Mutating an antibody Fv against a Streptomyces DUF7848 protein

The binder, an antibody Fv, covers a patch of loops and strands on a DUF7848 domain-containing protein from Streptomyces. One side is a loop of valines, a histidine and several acidic residues. The other is a loop of small residues beside strands that carry an aspartate, a tyrosine and an arginine. All structures and binding changes described here are a computational model's predictions, not observations.

Target sequence: MRALLRHVVWRLGLASPVADLYAECVVCGERSPVVHDRDVEDGPEDWCIAHSGGHPSHRAFRAFVVSAWRTEPDDTVGDPSATG

Starting Fv: VH: QVQLQQSGTELMRPGASVKISCKAFGYTFTKRRMNWMKQRPGQGLDWIGYISPKSGDTTNNRKFKGKATLTVDRSSSTAYMELSSLTSEDSAVYYCARDAPTGRAGDYWGQGTLVTVSA VL: DIVLTQSPTYLAVSLGQRATISCRASESLYRTGNNDLHWYQQKPGQPPKLLIYRASNLASGIPARFSGSGSRTDFTLTINPVETDDVATYYCQQGWGEPITFGSGTKLEIK

Structure prediction before any mutation:
């Protein structure tokens, strides 16, 4: 709810402090586990290597980074501008 | 076999500081974040924060900002939590817990360290 | 902060029957095909033990009579059949946001 005498400034931020990280095999469509840190044991990179080890013709992958975003009204008053 | 071994019970006076240790066994210490939790008697669990042993970067619950300081010693595979300016509100069992690989969950927990603050 | 509301606070169940514990989140915990909601068992004098991770995955070494279900904001832990070893307090926990938060707990007793 906005006051008639001021405008609301909107800001875009992260809705979560972490991103989802995973990989997908282009050949078969299988996906790695979803993790939130690149430097974890048995993450998407390790999964890709192991997947090719078990399926030697499967050598192409897509890597995904998925962020959660959220808008918020700025609690501080933005630059005042009066229209009409 | 993964194990987290915490330091023993601490009887403290108000205004003091205490440093609790959590030694990790059975896995590569730098590959998992370490969480810390507080549990007052008969009460639920509060997340204090976590630390990345690889980078030393920390994230603290704002509720504990200025109260808890998280550090690691990579050479001994040990995480530490220091609680400062102790009050009776800090009397609790404190747990370390290793972050699970796929989600932000504690898959292995230390046995807990009881801190009692009394006048 | 994401609030997790558990119900009931106390639950008494006969041996061999089904126990059902609810956890409701103030915001959706879903993204990328999974829900960042976990369940723990805690017995007196012991640390919590992970039972279920990401809503429905059984943790290593946990009996199949424990199961988790639900998505987004509404989650359920089911114990079927209940055994004497299950007398404990059960907590849900979300890892979606910061701070990480826990439910207030459900104490299971045998009738």
């Amino acid at each position: 709810m906005r006051a008639l005498l001021r405008h609301v400034v909107w800001r875009l931020g992260l809705a979560s402090p972490v991103a989802d990280l995973y990989a997908e095999c282009v050949v078969c469509g299988e996906r790695s586990p979803v993790v939130h840190d690149r430097d974890v044991e048995d993450g998407p990179e390790d999964w890709c290597i192991a997947h090719s080890g078990g399926h030697p013709s499967h050598r192409a992958f897509r890597a995904f980074v998925v962020s959660a975003w959220r808008t918020e009204p700025d609690d501080t008053v933005g630059d005042p501008s009066a229209t009409g | 076999q993964v194990q987290l071994q915490q330091s023993g019970t601490e009887l403290m006076r108000p205004g003091a500081s205490v440093k609790i240790s959590c030694k990790a066994f059975g896995y590569t210490f730098t590959k998992r974040r370490m969480n810390w939790m507080k549990q007052r008697p008969g009460q639920g669990l509060d997340w204090i924060g976590y630390i990345s042993p690889k980078s030393g970067d920390t994230t603290n619950n704002r509720k504990f900002k200025g109260k808890a300081t998280l550090t690691v010693d990579r050479s001994s595979s040990t995480a530490y939590m220091e609680l400062s300016s102790l009050t009776s509100e800090d009397s609790a069992v404190y747990y370390c817990a290793r972050d699970a690989p796929t989600g932000r969950a504690g898959d292995y927990w230390g046995q807990g360290t009881l801190v009692t603050v009394s006048a | 902060d994401i609030v997790l509301t558990q119900s009931p606070t106390y639950l008494a169940v006969s041996l061999g029957q089904r126990a059902t514990i609810s956890c409701r989140a103030s915001e959706s915990l879903y993204r990328t095909g999974n829900n960042d909601l976990h369940w723990y068992q805690q017995k007196p004098g012991q640390p919590p033990k992970l039972l279920i991770y990401r809503a429905s995955n059984l943790a290593s070494g946990i009996p199949a009579r424990f199961s988790g279900s639900g998505s987004r904001t509404d989650f359920t832990l089911t114990i079927n059949p209940v055994e004497t070893d299950d007398v404990a307090t059960y907590y849900c926990q979300q890892g979606w946001g910061e701070p990480i938060t826990f439910g207030s707990g459900t104490k299971l007793e045998i009738k």

Numbering runs sequentially along each chain and follows no antibody scheme. Binder residues are marked VH or VL. At the start, VH faces mainly the acidic loop around target Asp37, Asp39 and Glu41, while VL spans target Ala15 to Tyr22 and reaches Val34, Ala68 and Arg70. Each variant is made from the running best and compared with it.

VL R31L is expected to leave affinity about the same. In CDR-L1, VL Arg31 forms a salt bridge with target Asp20 and hydrogen bonds to Ser16 and the Val18 backbone. Leucine gives these up and lies against target Asp20, Val66 and Ala68, while VH Pro101 picks up contacts with target His36 and Val40. The new contacts may offset the lost polar ones. The starting design remains the running best.

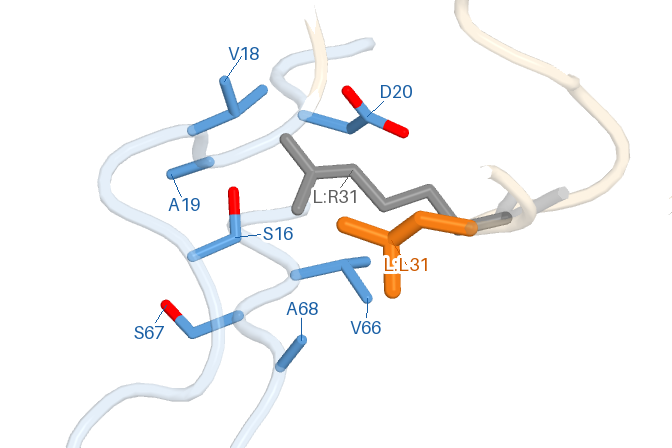
VL R31L near target Ser16, Val18, Asp20, Val66 and Ala68, with the old side chain in gray, the new one in orange and target residues in blue. Here and below, any dashes link polar atoms that lie close in one sampled model; the discussion ignores those that don't recur across predictions.

VH R104F/VL G97H is expected to reduce affinity. VH Arg104 in CDR-H3 rests against target Val18 and His36, and VL Gly97 in CDR-L3 only grazes target Pro17. With rings at both positions, the model cannot place the binder reliably. Either mutation could be responsible, and neither is kept.

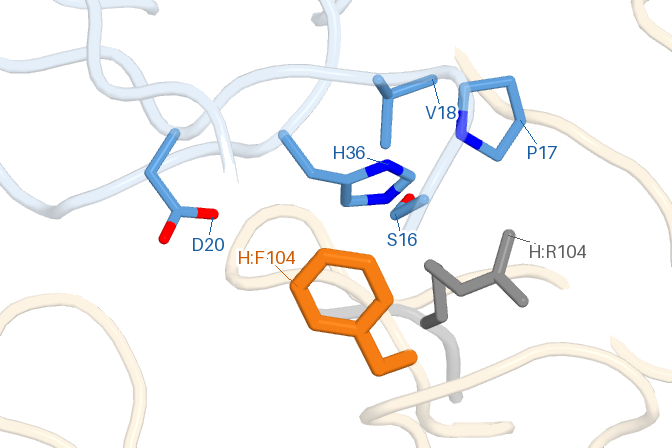
VH R104F with target Ser16, Pro17, Val18, Asp20 and His36.

For VH R104F/VL T32K, the expected reduction in affinity is large. VL Thr32 in CDR-L1 hydrogen bonds to target Asp20 and nestles against Tyr22 and Val34, and the variant has no dependable bound structure. Lysine could in principle pair with the aspartate, but it may be too long for this spot. The VH mutation clouds that reading, and the pair is dropped.

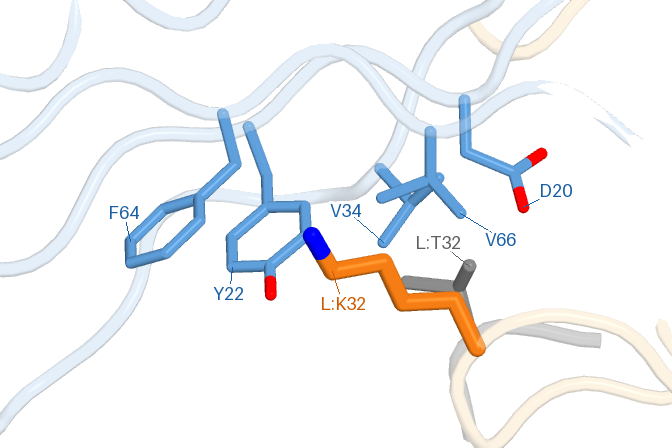
VL T32K, with the variant laid onto the earlier design's pose, near target Asp20, Tyr22, Val34, Phe64 and Val66.

VL N34V is expected to reduce affinity. VL Asn34 makes only glancing contact with target Val34, yet replacing it leaves the binding mode uncertain. The contacts do not explain this, though asparagine may help shape CDR-L1. It stays.

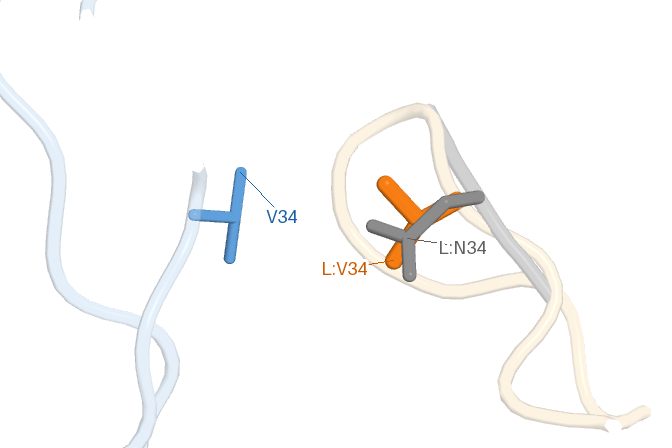
VL N34V beside target Val34.

With VL G97S, affinity is expected to fall. The glycine hardly meets target Pro17, so there is little direct contact to lose, but the serine variant does not settle into a trustworthy complex. The cause is unclear, and the running best is unchanged.

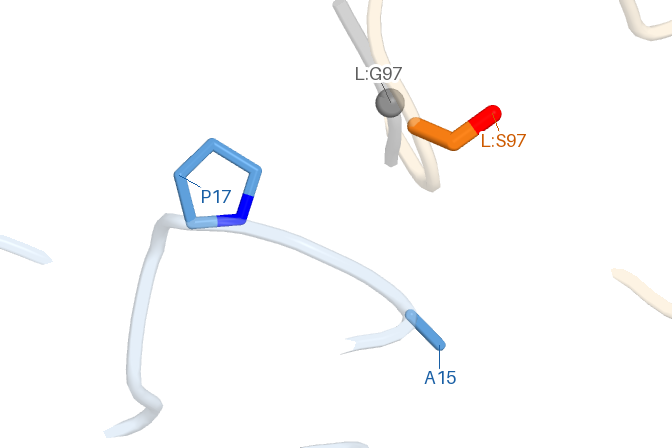
VL G97S near target Ala15 and Pro17.

VH P101K/VL G97T is expected to enhance affinity. In CDR-H3, VH Pro101 only brushes target Val35 and Glu41, whereas lysine lies along Val40 and hydrogen bonds to the Glu41 backbone. VL Thr97 touches target Ala15 and bonds to its backbone. Elsewhere, VH Gly103 gains a backbone hydrogen bond to target His36, and VL Arg54 loses its bond to the Val34 backbone. Both mutations turn marginal positions into contacts, and lysine plausibly suits the acidic loop, but their shares cannot be separated. This becomes the running best.

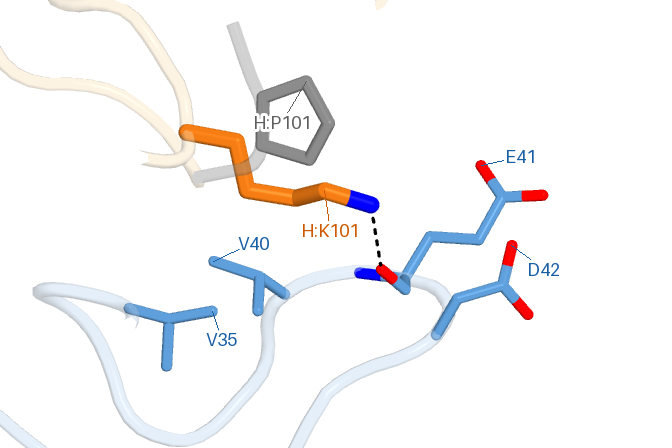
VH P101K with target Val35, Val40, Glu41 and Asp42.

No appreciable change in affinity is expected from VH K31R. In the running best, VH Lys31 in CDR-H1 hydrogen bonds to the backbone of target Asp39. Arginine keeps that bond and the positive charge and leans on the same residue, which apparently adds little. The mutation is not carried forward.

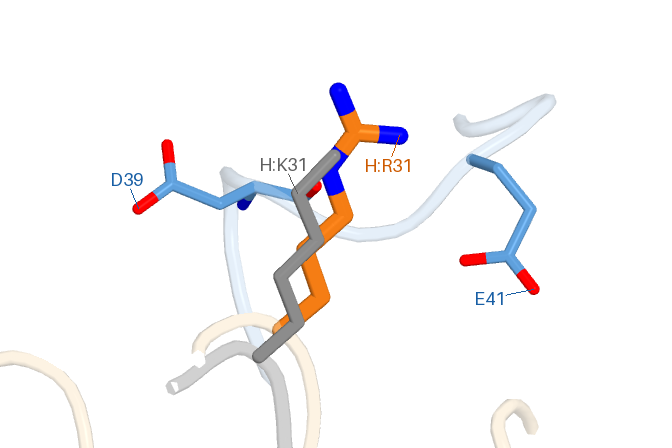
VH K31R near target Asp39 and Glu41.

VH R33H/VL R31Y is expected to reduce affinity sharply. It removes the salt bridges from VH Arg33 in CDR-H1 to target Asp37 and from VL Arg31 to target Asp20, and no convincing complex emerges. Leucine was tolerated earlier at VL 31, so losing that charge is unlikely to be the whole reason. The bulk of tyrosine or the loss of VH Arg33 may matter more. Both arginines stay.

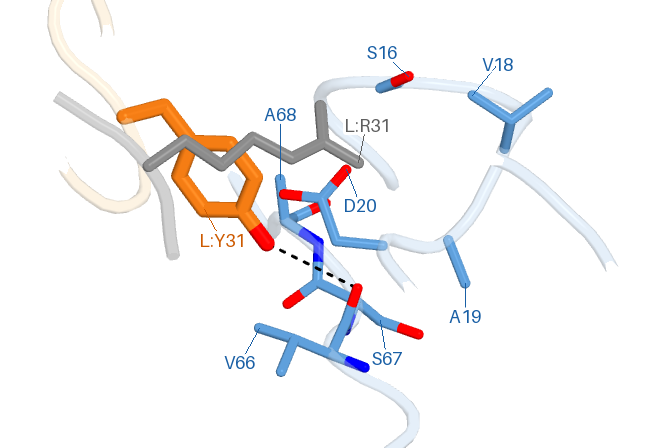
VL R31Y with target Ser16, Val18, Asp20, Val66 and Ala68.

VH T102Y is expected to enhance affinity. VH Thr102 in CDR-H3 touches target Val35, and tyrosine keeps that contact while extending to Pro33. A broad ring probably covers this nonpolar stretch better than a short side chain does. VH Lys101 also gains a hydrogen bond to the target Asp42 backbone, and VL Arg54 recovers its bond to the Val34 backbone. The tyrosine joins the running best.

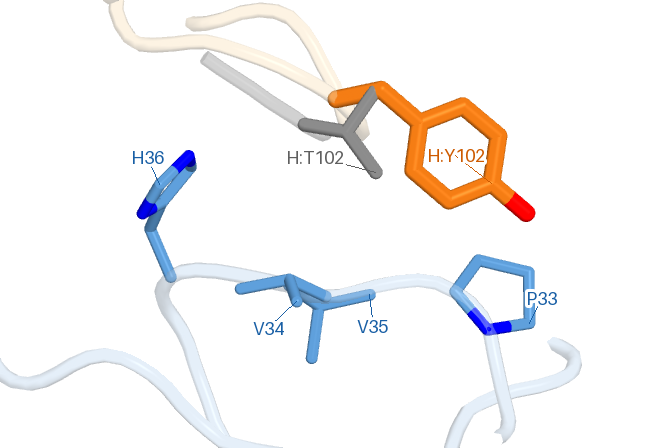
VH T102Y with target Pro33, Val34, Val35 and His36.

Enhanced affinity is expected for VH K31F/VL E27W. VH Lys31, at this stage resting on target Asp39, gives way to a phenylalanine against Glu41. In CDR-L1, VL Glu27 trades its salt bridge with target Arg70 for a tryptophan lying against that residue. Long charged side chains offer nonpolar surface along their stems, and covering it may be worth more than an exposed charge pair. Neither mutation is tested alone, and both enter the running best.

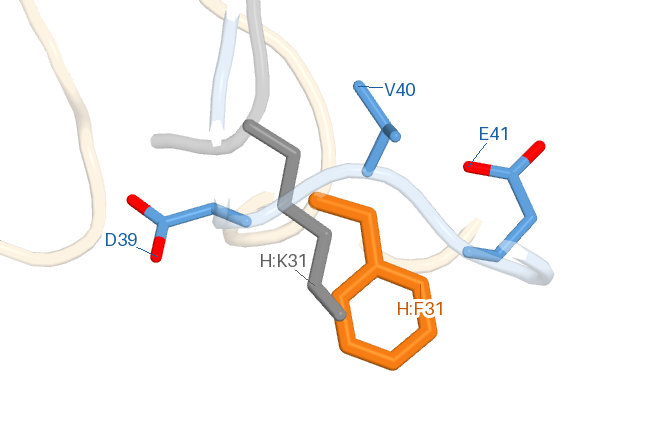
VH K31F with target Asp39, Val40 and Glu41.

VL W96S is expected to reduce affinity greatly. VL Trp96 in CDR-L3 covers target Ala15, Ser16 and Ala68 and makes a backbone hydrogen bond to Ser16. Serine scarcely reaches Ser16, and VL Trp27 also loses touch with target Arg70. These small target residues seem to need a large ring to fill the space over them, so the tryptophan is retained.

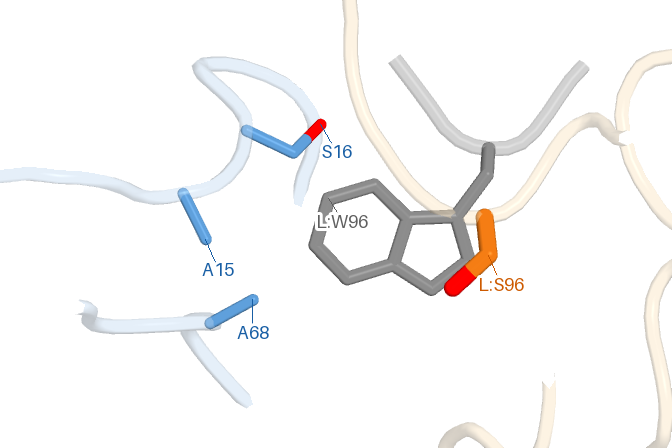
VL W96S with target Ala15, Ser16 and Ala68.

VH R33S/VL E98R brings a large expected drop in affinity. Serine is too short to replace the salt bridge from VH Arg33 to target Asp37. In CDR-L3, VL Arg98 keeps the glutamate's contact with target Pro17 and adds Val18, although VL Arg31 loses its packing against Val18. The missing salt bridge is a likely cause, but it is not isolated. The variant is set aside.

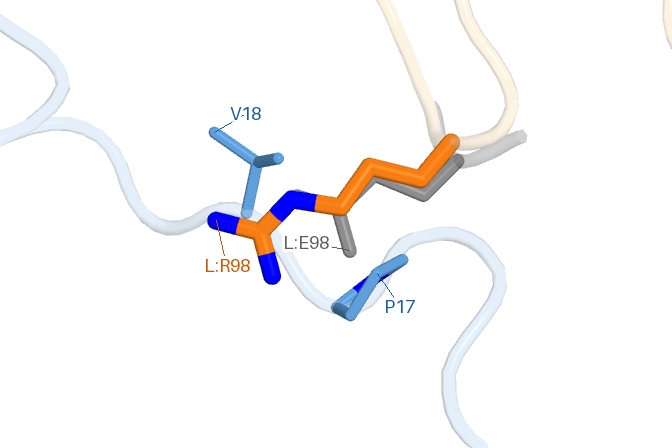
VL E98R beside target Pro17 and Val18.

VH Y102K/VL G95L is expected to reduce affinity substantially. Lysine at VH 102 still reaches target Pro33 but not Val35. In CDR-L3, VL Gly95 skims target Val18, and leucine merely skims His36. VH Lys101 gains a salt bridge with target Asp42 but leaves Val35 and Val40, and VH Arg32 loses its salt bridge with Glu41. Uncovering the valines may be costly, though the leucine could also disturb the fit. Neither mutation is adopted.

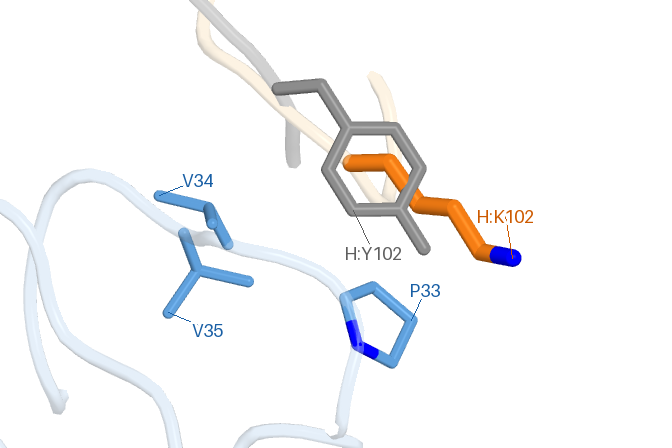
VH Y102K with target Pro33, Val34 and Val35.

Affinity is expected to decrease with VH R33K/VL E98S. Lysine preserves the salt bridge to target Asp37, and serine still touches target Pro17. Nearby, VH Arg104 also pairs with Asp37, but VH Asp99 comes close to that like charge, and VL Thr97 loses its present hydrogen bond to target Ser16. These indirect shifts may account for the decline, so the running best stands.

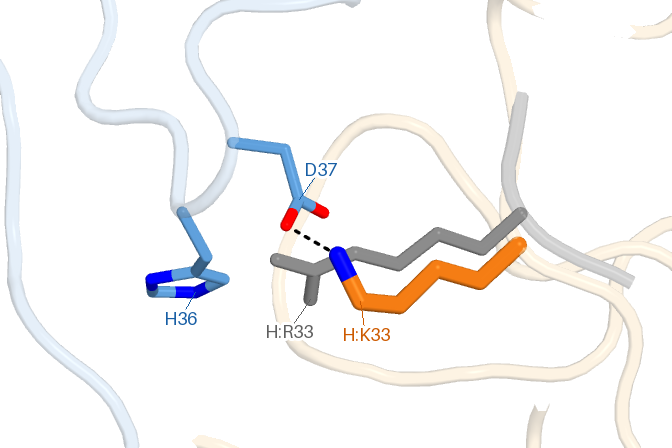
VH R33K near target His36 and Asp37.

VH T30E/VL T97V is expected to reduce affinity markedly. VH Thr30 sits at the fringe of target Asp39, and glutamate there finds no stable partner. Valine at VL 97 resembles threonine in shape but cannot keep its hydrogen bond to target Ser16, and it rests on Ala15 instead. The lost bond and the extra negative charge beside the acidic loop are both plausible causes. Both threonines stay.

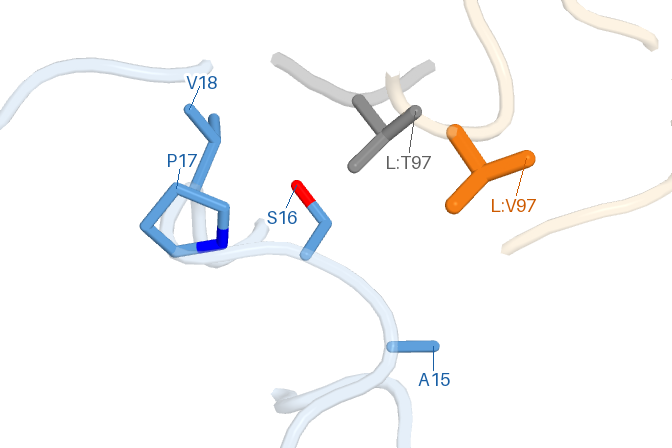
VL T97V with target Ala15, Ser16, Pro17 and Val18.

For VL T32F, a steep reduction in affinity is expected. The threonine bonds to target Asp20 and fits against Tyr22 and Val34, while the phenylalanine variant yields no reliable complex. Together with the earlier lysine variant, this suggests a tight site suited to a small hydrogen-bonding residue. The mutation is discarded.

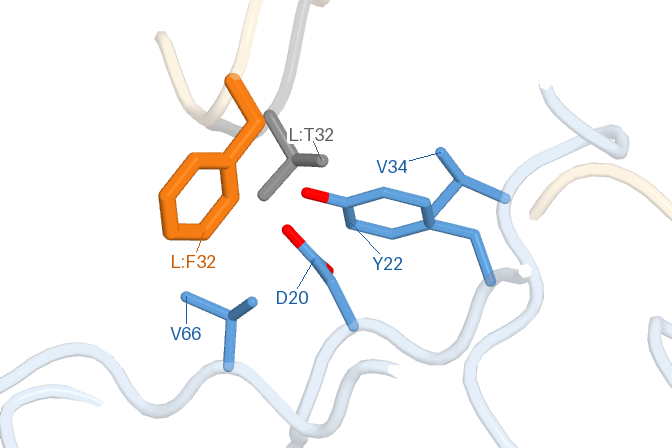
VL T32F with target Asp20, Tyr22, Val34 and Val66.

VH K101Q/VL R54E is expected to reduce affinity considerably. Glutamine keeps the lysine's contact with target Val40 and its bond to the Glu41 backbone, but no longer lies against Val35 or Glu41. VL Arg54 in CDR-L2 hydrogen bonds to target His36 and the Val34 backbone, whereas glutamate makes no lasting contact. The VH Arg32 salt bridge and the VH Gly103 backbone bond also disappear. Both mutations make the binder more negative near an acidic loop, which probably adds to the loss. They are not kept.

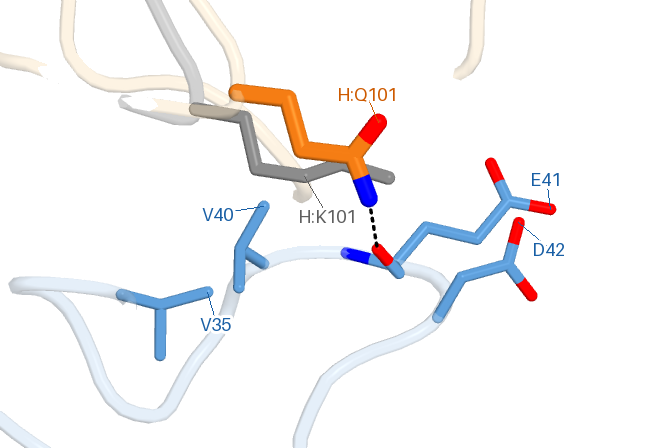
VH K101Q with target Val35, Val40, Glu41 and Asp42.

The best design overall carries VH K31F/P101K/T102Y and VL E27W/G97T. It is expected to have much higher affinity than the start, and its interface is predicted with confidence.

Final Fv: VH: QVQLQQSGTELMRPGASVKISCKAFGYTFTFRRMNWMKQRPGQGLDWIGYISPKSGDTTNNRKFKGKATLTVDRSSSTAYMELSSLTSEDSAVYYCARDAKYGRAGDYWGQGTLVTVSA VL: DIVLTQSPTYLAVSLGQRATISCRASWSLYRTGNNDLHWYQQKPGQPPKLLIYRASNLASGIPARFSGSGSRTDFTLTINPVETDDVATYYCQQGWTEPITFGSGTKLEIK

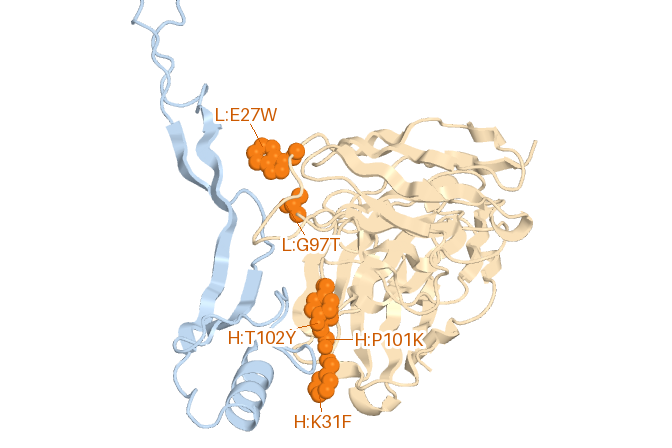
The whole final complex, with the target in pale blue, the binder in pale orange and side chains that differ from the start as orange spheres.

Along the target's acidic loop, the predictions favor positive side chains: VH Arg33 at Asp37, VH Lys54 at Asp39, VH Arg32 at Glu41 and VH Lys101 along Val40 and the Glu41 backbone. VL Arg54 supplies hydrogen bonds to target Val34 and His36, with VH Gly103 and Arg104 also meeting His36. Aromatic rings are favored where there is surface to cover, most clearly VL Trp96 over target Ala15, Ser16 and Ala68, and VH Tyr102 over Pro33 and Val35. VH Phe31 on target Glu41 and VL Trp27 on Arg70 are supported only as a pair.

Target Asp20 appears to want a small hydrogen-bonding partner at VL 32, while VL 31 accepts arginine or leucine. Threonine is favored at VL 97, beside target Ser16, though it arrived together with VH Lys101 and serine alone fared worse than glycine. The predictions argue against bulk at VL 32, shrinking VL Trp96 and replacing VL Asn34 with valine. From paired mutations only, they also disfavor replacing VH Arg33 or Arg104 and adding negative charge near the acidic loop.